# Antibody Fv variants against a gammaproteobacterial helix-turn-helix protein

The target is a helix-turn-helix domain-containing protein from Gammaproteobacteria. Its binding site combines a helical face, rich in aromatic and charged side chains, with a strand and loops near the C-terminus.

Target sequence: MIQYIKLNNTNQIQINDSGKGVYYALIWFWKGRKTKISYGELSDKSGVSDHGIRFWLRALRNIGVIDIDDESHYLSFTLKHIERDNVEFIYSNF

Starting Fv: VH: EVQLVQSGAEVKKPGESLKISCKGSGYTFTNYVIGWVRQMPGKGLEWMGMINPSNSETQYSPSFQGQVTISADKSITTAYLQWSSLKASDTAMYYCARILNVVGTRHFDPWGQGTLVTVSS VL: DIVMTQTPLSSPVTLGQPASISCRSSQSPKSFWAPLFYSWLQQRPGQPPRLLIYKGSDRASGVPDRFSGSGAGTDFTLKISRVEAEDVGVYYCMQTYQLPYTFGGGTKVEIK

This is the structural model for those sequences.
């Protein structure tokens, strides 16, 4: 069954376990008050390769789930809509 | 107080149709999915399917696809479960439950009180 | 379909003693976030199911702190630290990781 990550509006993309891993790793760091992290830290927590990390960060940014600012060895991020339960994992057309 | 109130118990014969209801109150009905769960006498719980009342989209468990119809009327904040032709094996307790979403994770809360359906000749 | 296997099927417990209920999923991602998709329900005799634990370990509103949930990978546990008479009933684990949503077979807790 194909899943999508959706904001409370029409913005949605297909998502798999790697994408969920990146998203939940960002939530984990955010709740720990750590919003400037290395790609290595994100890779270790999410279980997703550096290539997959970059793909999913762009995808999540494009639908508006996060804002990111990328420098050298670090990224700084802000999770959008997390405290309002605006993010859903839906099954096609649901 | 968030509540789901189901229609009363039904006694039916095989081959008859039936539509049971689940009325939600105390929350914005169209913001949440409603699921249906079967419990056969003395048995565990089985997820039958669900409906998103905002767009009437449904998902069915493969075990129940084609066996029942799930619908909703958002103007009266009510979800429905219906059979076109009941079988004796449909004898069970049927629950509705509200499905919540917290950062993409779903859980069922609250549950309706249940509707006992008895199908016998 | 994800099969949820509960043990034990029946748990007779002396009042005031702990109870522990295990649930194993037939498939789950091997990731730190997998427990978020698991819940525990209580069904007292003659009553509808009631949410006890969601997101693996969060207690629902009004649930006493003697109930706790934990888990990792495919293995999940509900603990009742000190069983009271009102805890008699059947407990179900549930997964909402993928469709169809599925329940464990249930564990009956009773006072001996």

Structures and outcomes alike come from computer prediction, and none has been checked by experiment. Numbering runs sequentially along each chain and follows no antibody scheme.

In the starting model, heavy CDR-H1 and CDR-H2 surround target F94, while CDR-H3 reaches between target Y24 on the helix and V87 on the strand. Light CDR-L1 covers the helical face, and CDR-L3 meets target D17 and Y91. Each round tests a mutation against the parent sequence, meaning the best design so far.

## Round 1: heavy G104E

Heavy G104E is strongly disfavored by the calculation. In the parent sequence, this CDR-H3 glycine forms a main-chain hydrogen bond with the backbone of target V87. With glutamate, the model cannot place the Fv reliably, so there are no new contacts to interpret.

Backbone pairing brings chains very close together. Glycine probably suits the spot because it needs no room for a side chain and can adopt angles that strain other residues.

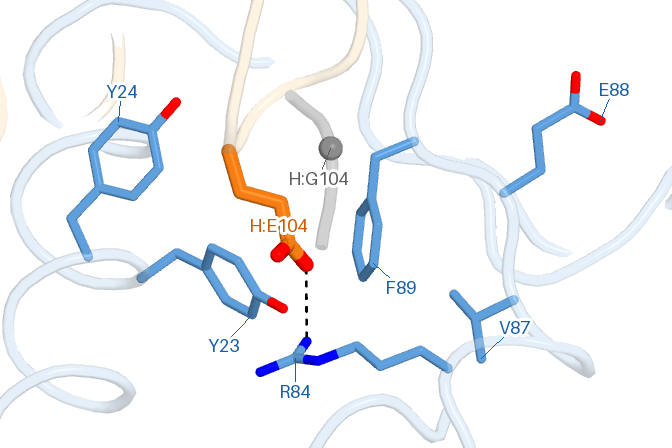
Heavy G104E, with the old residue in gray, the new one in orange, and target residues including Y24, V87 and E88 in blue. Dashes in these pictures mark polar contacts in a single prediction; some don't hold up in repeat predictions, and the text doesn't count them.

## Round 2: heavy V103A

Heavy V103A is predicted to be harmless, ranking about level with the parent sequence. Valine at this CDR-H3 position hydrogen-bonds to target Y24 through its backbone, and alanine does the same. Since trimming the branched side chain costs so little, it seems to contribute little here. With no gain, the parent sequence keeps valine.

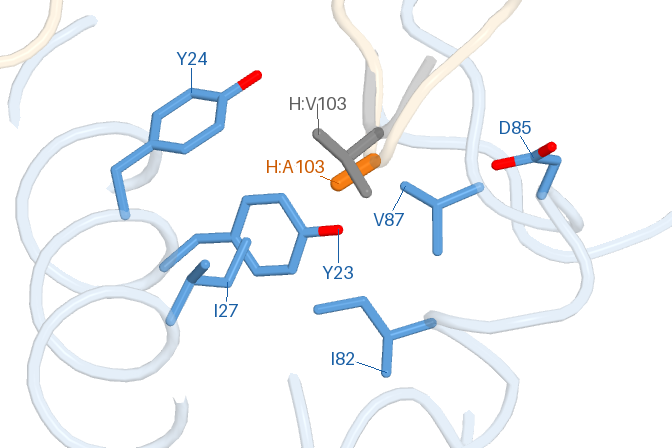
Heavy V103A near target Y23, Y24, I27 and I82.

## Round 3: heavy V103E

Predicted affinity rises with heavy V103E. Glutamate preserves the backbone hydrogen bond to target Y24 and adds another to target D85. It also rests against target I27 and I82 and forms a salt bridge with target K31.

Glutamate appears well matched to this mixed surface, since its methylene groups can lie along hydrophobic residues while its carboxylate reaches a positive charge. Neither valine nor alanine offers that combination. The mutation is carried forward.

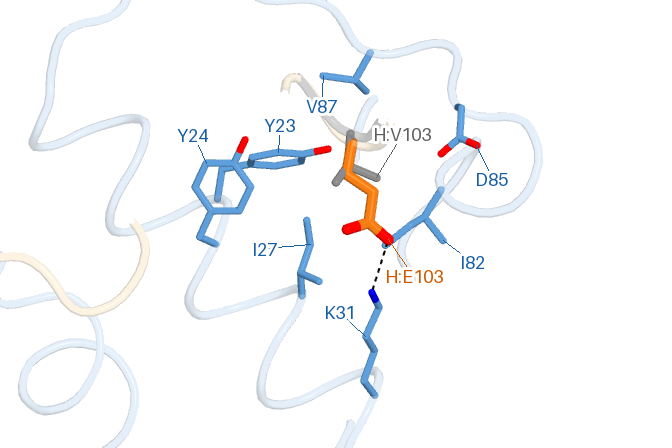
Heavy V103E among target Y24, I27, K31, I82 and D85.

## Round 4: light L99D

With light L99D, computed binding goes down sharply. In the current parent sequence, this CDR-L3 leucine lies against target Y91 and hydrogen-bonds to it through the backbone. Aspartate holds no consistent contact with the target.

A short, charged side chain is costly to strip of water and covers an aromatic ring poorly, which likely explains the loss. Leucine stays.

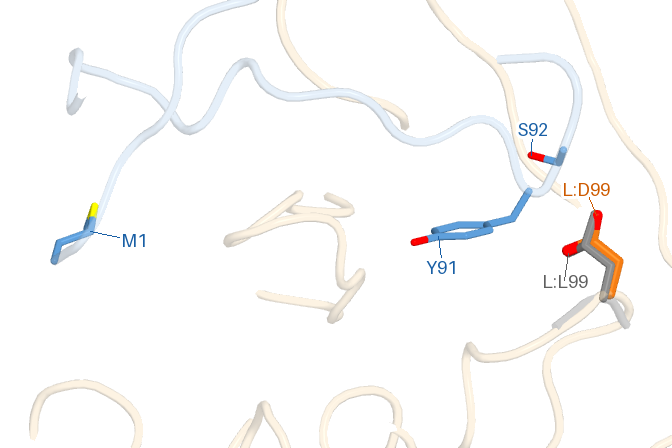
Light L99D beside target M1, Y91 and S92.

## Round 5: light K55R

Light K55R ranks better and joins the parent sequence. The CDR-L2 lysine sits near target K31, a like charge, and arginine has the same neighbor, so the local contacts do not explain the gain.

Elsewhere, heavy E57 gains contact with target N93 and light F32 with target W28, while light Y97 loses its backbone hydrogen bond to target Y91. A small resettling of the whole interface may be responsible.

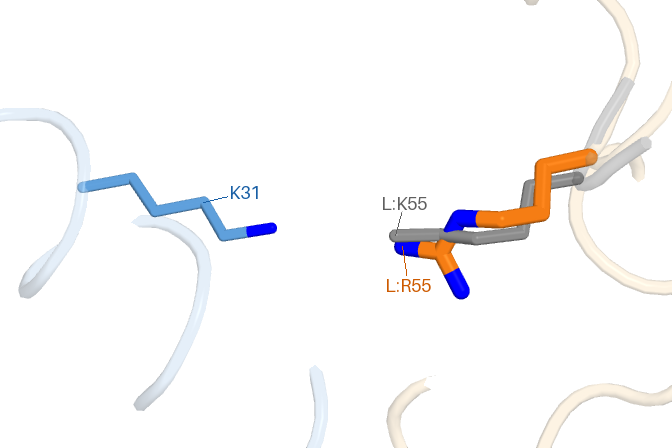
Light K55R and target K31.

## Round 6: light F32Y

Light F32Y is predicted to be very harmful. The CDR-L1 phenylalanine nestles among target Y24, A25, W28 and K45. Tyrosine adds hydrogen bonds to the backbone of target G21 and A25 and touches target S46, but gives up W28. Farther away, light Y97 gains a backbone hydrogen bond to target Q3, and heavy E57 comes off target N93 and F94.

Accommodating the hydroxyl may pull the ring away from a useful aromatic contact. New hydrogen bonds need not repay lost packing, and the mutation is dropped.

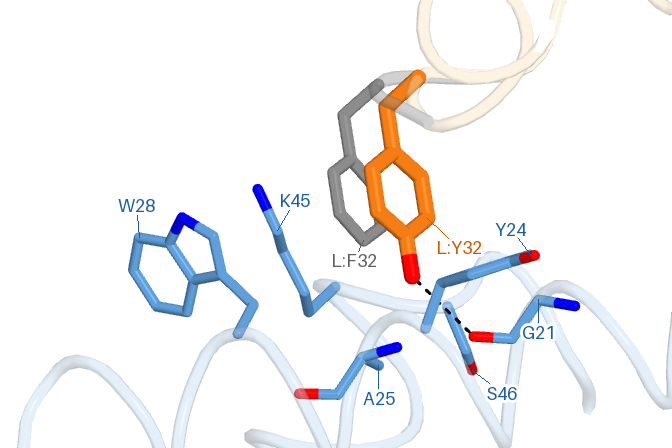
Light F32Y with target G21, Y24, A25, W28, K45 and S46.

## Round 7: heavy G104P

Heavy G104P ranks far worse. Where glycine pairs with the backbone of target V87, the proline variant yields no dependable binding arrangement.

Proline lacks an amide hydrogen and tightly restricts the main chain. Taken with the glutamate result, this suggests that the loop needs glycine's small size or conformational freedom to meet the strand. Glycine is retained.

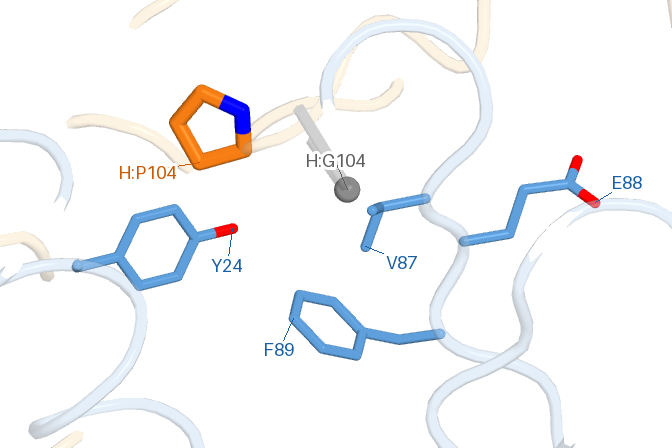
Heavy G104P laid onto the parent sequence's pose, with target Y24, V87, E88 and F89.

## Round 8: heavy R106F

Predicted affinity falls steeply with heavy R106F. This CDR-H3 arginine only grazes target E88, I90 and F94, yet phenylalanine leaves the model unsure how the partners fit together.

Such faint contacts do not account for so large an effect. Arginine may support the loop's shape or complement the negative charge of target E88, and it remains in the parent sequence.

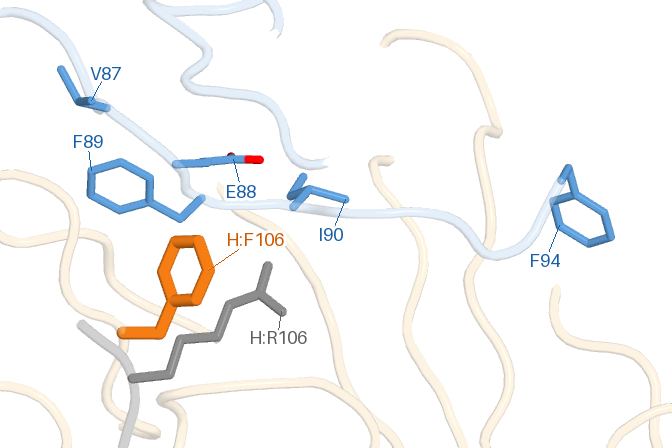
Heavy R106F near target E88, I90 and F94.

## Round 9: heavy N101Y

The calculation heavily disfavors heavy N101Y. Asparagine, also in CDR-H3, hydrogen-bonds to the backbone of target V87 and leans on target E88. Tyrosine keeps only the E88 contact. Backbone hydrogen bonds from heavy E103 to target Y23 and from light L99 to target Y91 also disappear, although light Y97 regains its bond to Y91.

A compact amide seems to have the reach needed to satisfy the strand's backbone, which a long, rigid phenol cannot reproduce. Asparagine is kept.

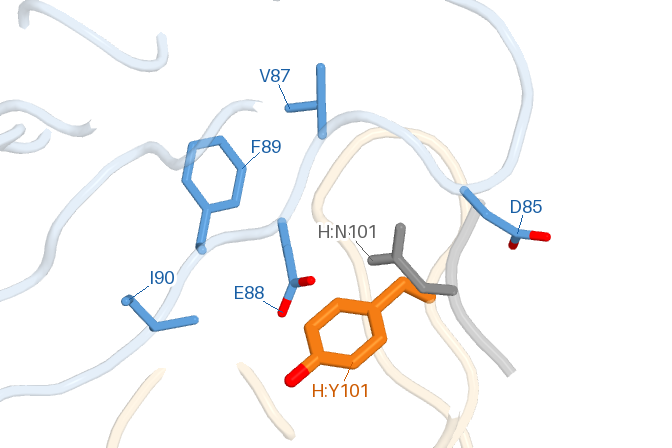
Heavy N101Y alongside target D85, V87 and E88.

## Round 10: light F32W

Computed binding goes up with light F32W. Like phenylalanine, tryptophan contacts target Y24, W28 and K45. It gives up target A25 but adds a hydrogen bond to the backbone of target K45. Elsewhere, heavy E103 loses its backbone bond to target Y23.

The indole offers a broad aromatic face with a hydrogen-bond donor built in. Unlike tyrosine, it adds a polar contact while staying against target W28, which plausibly separates their outcomes. The parent sequence takes up this mutation.

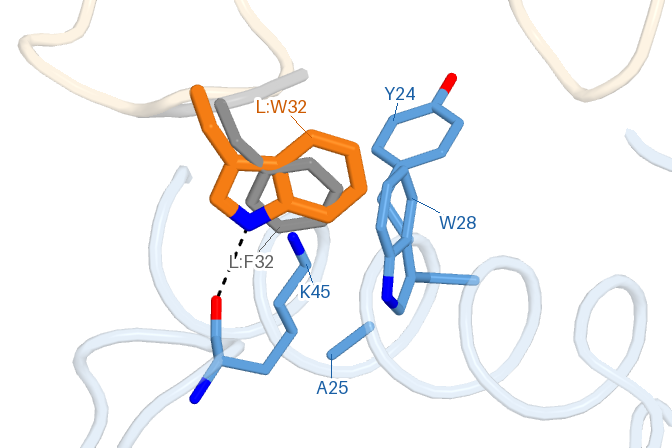
Light F32W among target Y24, A25, W28 and K45.

## Round 11: light L99P

Light L99P is predicted to do substantial harm. Proline still touches target Y91 but lacks leucine's backbone hydrogen bond to it. Heavy Q59 also loses its bond to the backbone of target Y91, and heavy E57 leaves target F94. New contacts of heavy E103 with target I82 and light P29 with target D17 do not compensate.

Together with the aspartate result, this suggests that the position needs both a hydrophobic side chain and a free backbone NH. Leucine supplies both and is retained.

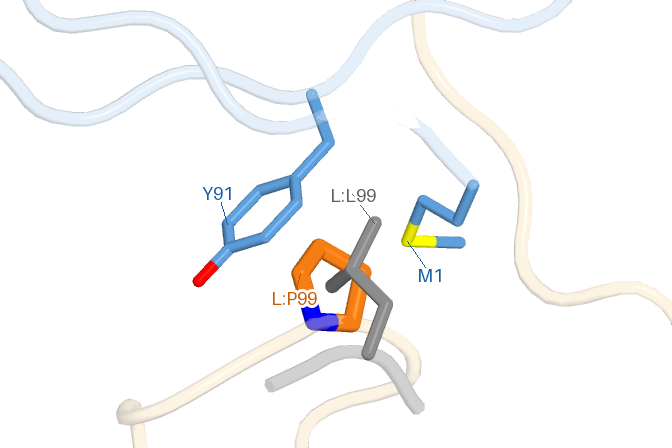
Light L99P next to target M1 and Y91.

## Round 12: light R55D

Light R55D ranks much worse than the parent sequence. Arginine now lies near target K31 and R84, both positive, so an acid looks attractive on paper. The aspartate variant, however, gives no trustworthy model of the complex.

Simple charge pairing explains neither this result nor the preference for arginine over lysine. Side-chain length or support for neighboring loops might matter, but that is conjecture. Arginine stays.

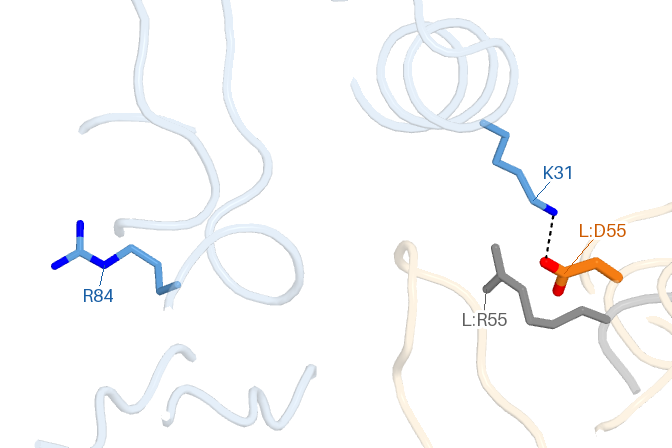
Light R55D with target K31 and R84.

## Round 13: heavy E103I

Heavy E103I brings a large fall in predicted affinity. In this parent sequence, glutamate forms salt bridges with target K31 and R84, lies against target I27 and R84, and pairs with the R84 backbone. Isoleucine loses all of these, keeping the backbone bond to target Y24 and touching target Y23.

The Fv also shifts, breaking the bonds from heavy N101 and G104 to target V87. Heavy T105 now meets target Y24, light W32 reaches target A25, and light D58 forms a salt bridge with target K31, but these do not offset the losses. Glutamate seems to hold CDR-H3 in register, and it is kept.

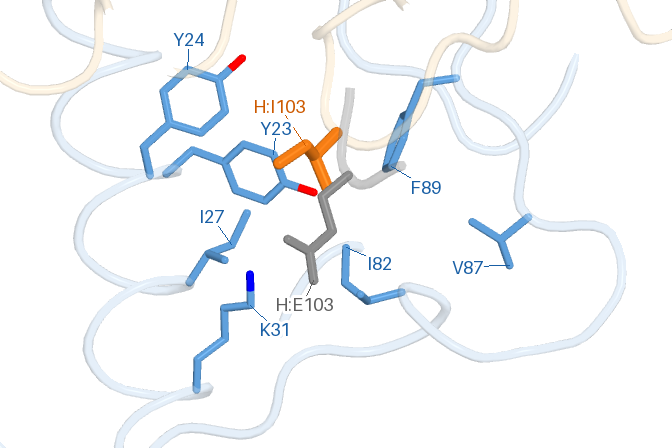
Heavy E103I amid target Y23, Y24, I27, K31 and V87.

## Round 14: light Y97R

Light Y97R is disfavored by a wide margin in the calculation. The CDR-L3 tyrosine hydrogen-bonds to target D17, and arginine replaces that bond with a salt bridge.

The contacts alone leave the drop unexplained. One possibility is that desolvating and ordering a flexible, charged side chain costs more than the ion pair returns. The parent sequence keeps tyrosine.

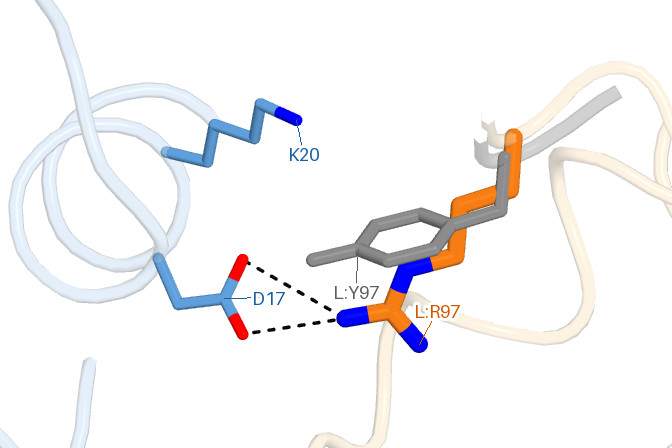
Light Y97R beside target D17 and K20.

## Round 15: heavy R106H

Computed binding goes down with heavy R106H. By this stage, arginine forms a salt bridge with target E88, whereas histidine makes a hydrogen bond to it. Heavy Q59 also switches its hydrogen bond from the backbone of target Y91 to target S92.

Histidine is shorter and mostly neutral, so it probably makes a weaker partner for the carboxylate. Its polarity may explain why the penalty is milder than for phenylalanine, though the two are tested on different parent sequences. The mutation is not adopted.

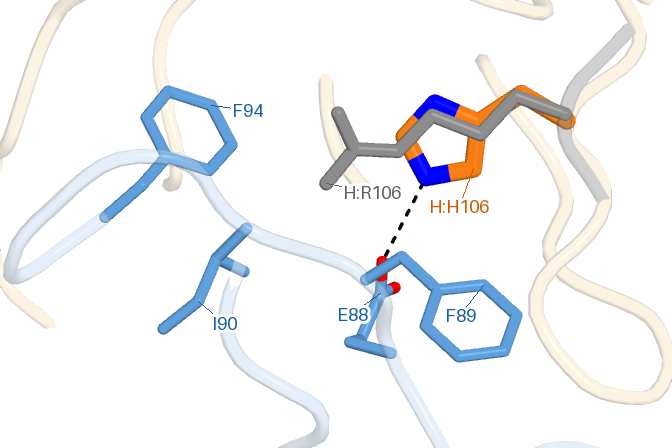
Heavy R106H near target E88, F89, I90 and F94.

## The best-ranked design

The top variant carries heavy V103E and light F32W/K55R. It ranks far better than the starting Fv, and its interface is predicted with confidence.

Final Fv: VH: EVQLVQSGAEVKKPGESLKISCKGSGYTFTNYVIGWVRQMPGKGLEWMGMINPSNSETQYSPSFQGQVTISADKSITTAYLQWSSLKASDTAMYYCARILNVEGTRHFDPWGQGTLVTVSS VL: DIVMTQTPLSSPVTLGQPASISCRSSQSPKSWWAPLFYSWLQQRPGQPPRLLIYRGSDRASGVPDRFSGSGAGTDFTLKISRVEAEDVGVYYCMQTYQLPYTFGGGTKVEIK

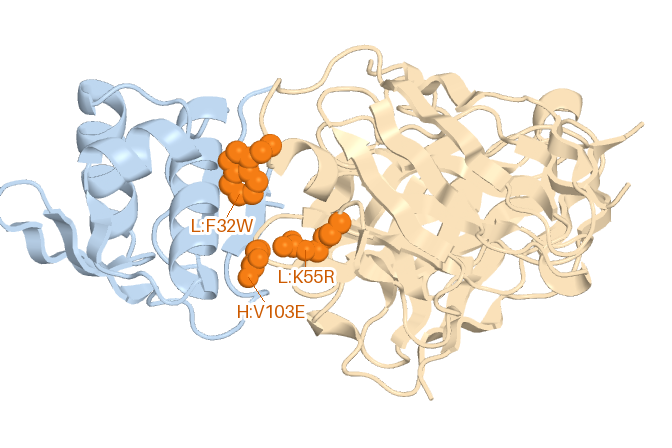
The whole final complex, with the target in pale blue, the Fv in pale orange, and side chains that differ from the start as orange spheres.

## What this target wants from a binder

The predictions favor a CDR-H3 that fits closely against the target strand and complements the charges around it. That means asparagine at heavy 101 and glycine at heavy 104 for the backbone of target V87, glutamate at heavy 103 for target K31 and R84, and arginine at heavy 106 for target E88.

On the helical face, they favor aromatic coverage of target Y24 and W28, with tryptophan the best residue tested at light 32, plus tyrosine at light 97 for target D17. Near the C-terminus, leucine at light 99 gives target Y91 both hydrophobic contact and a backbone partner. Arginine is preferred at light 55 for reasons the contacts do not reveal. Light W33, L36 and F37 around target Y24, and the heavy residues surrounding target F94, also form part of the modelled interface, but their preferences are untested.

The calculations argue against proline at heavy 104 or light 99, added bulk where heavy 101 and 104 meet the strand, an acid at light 55 or 99, and tyrosine at light 32. They also disfavor exchanging the charges at heavy 103 and 106 for hydrophobic groups. As arginine at light 97 shows, a new salt bridge is no guarantee of higher predicted affinity.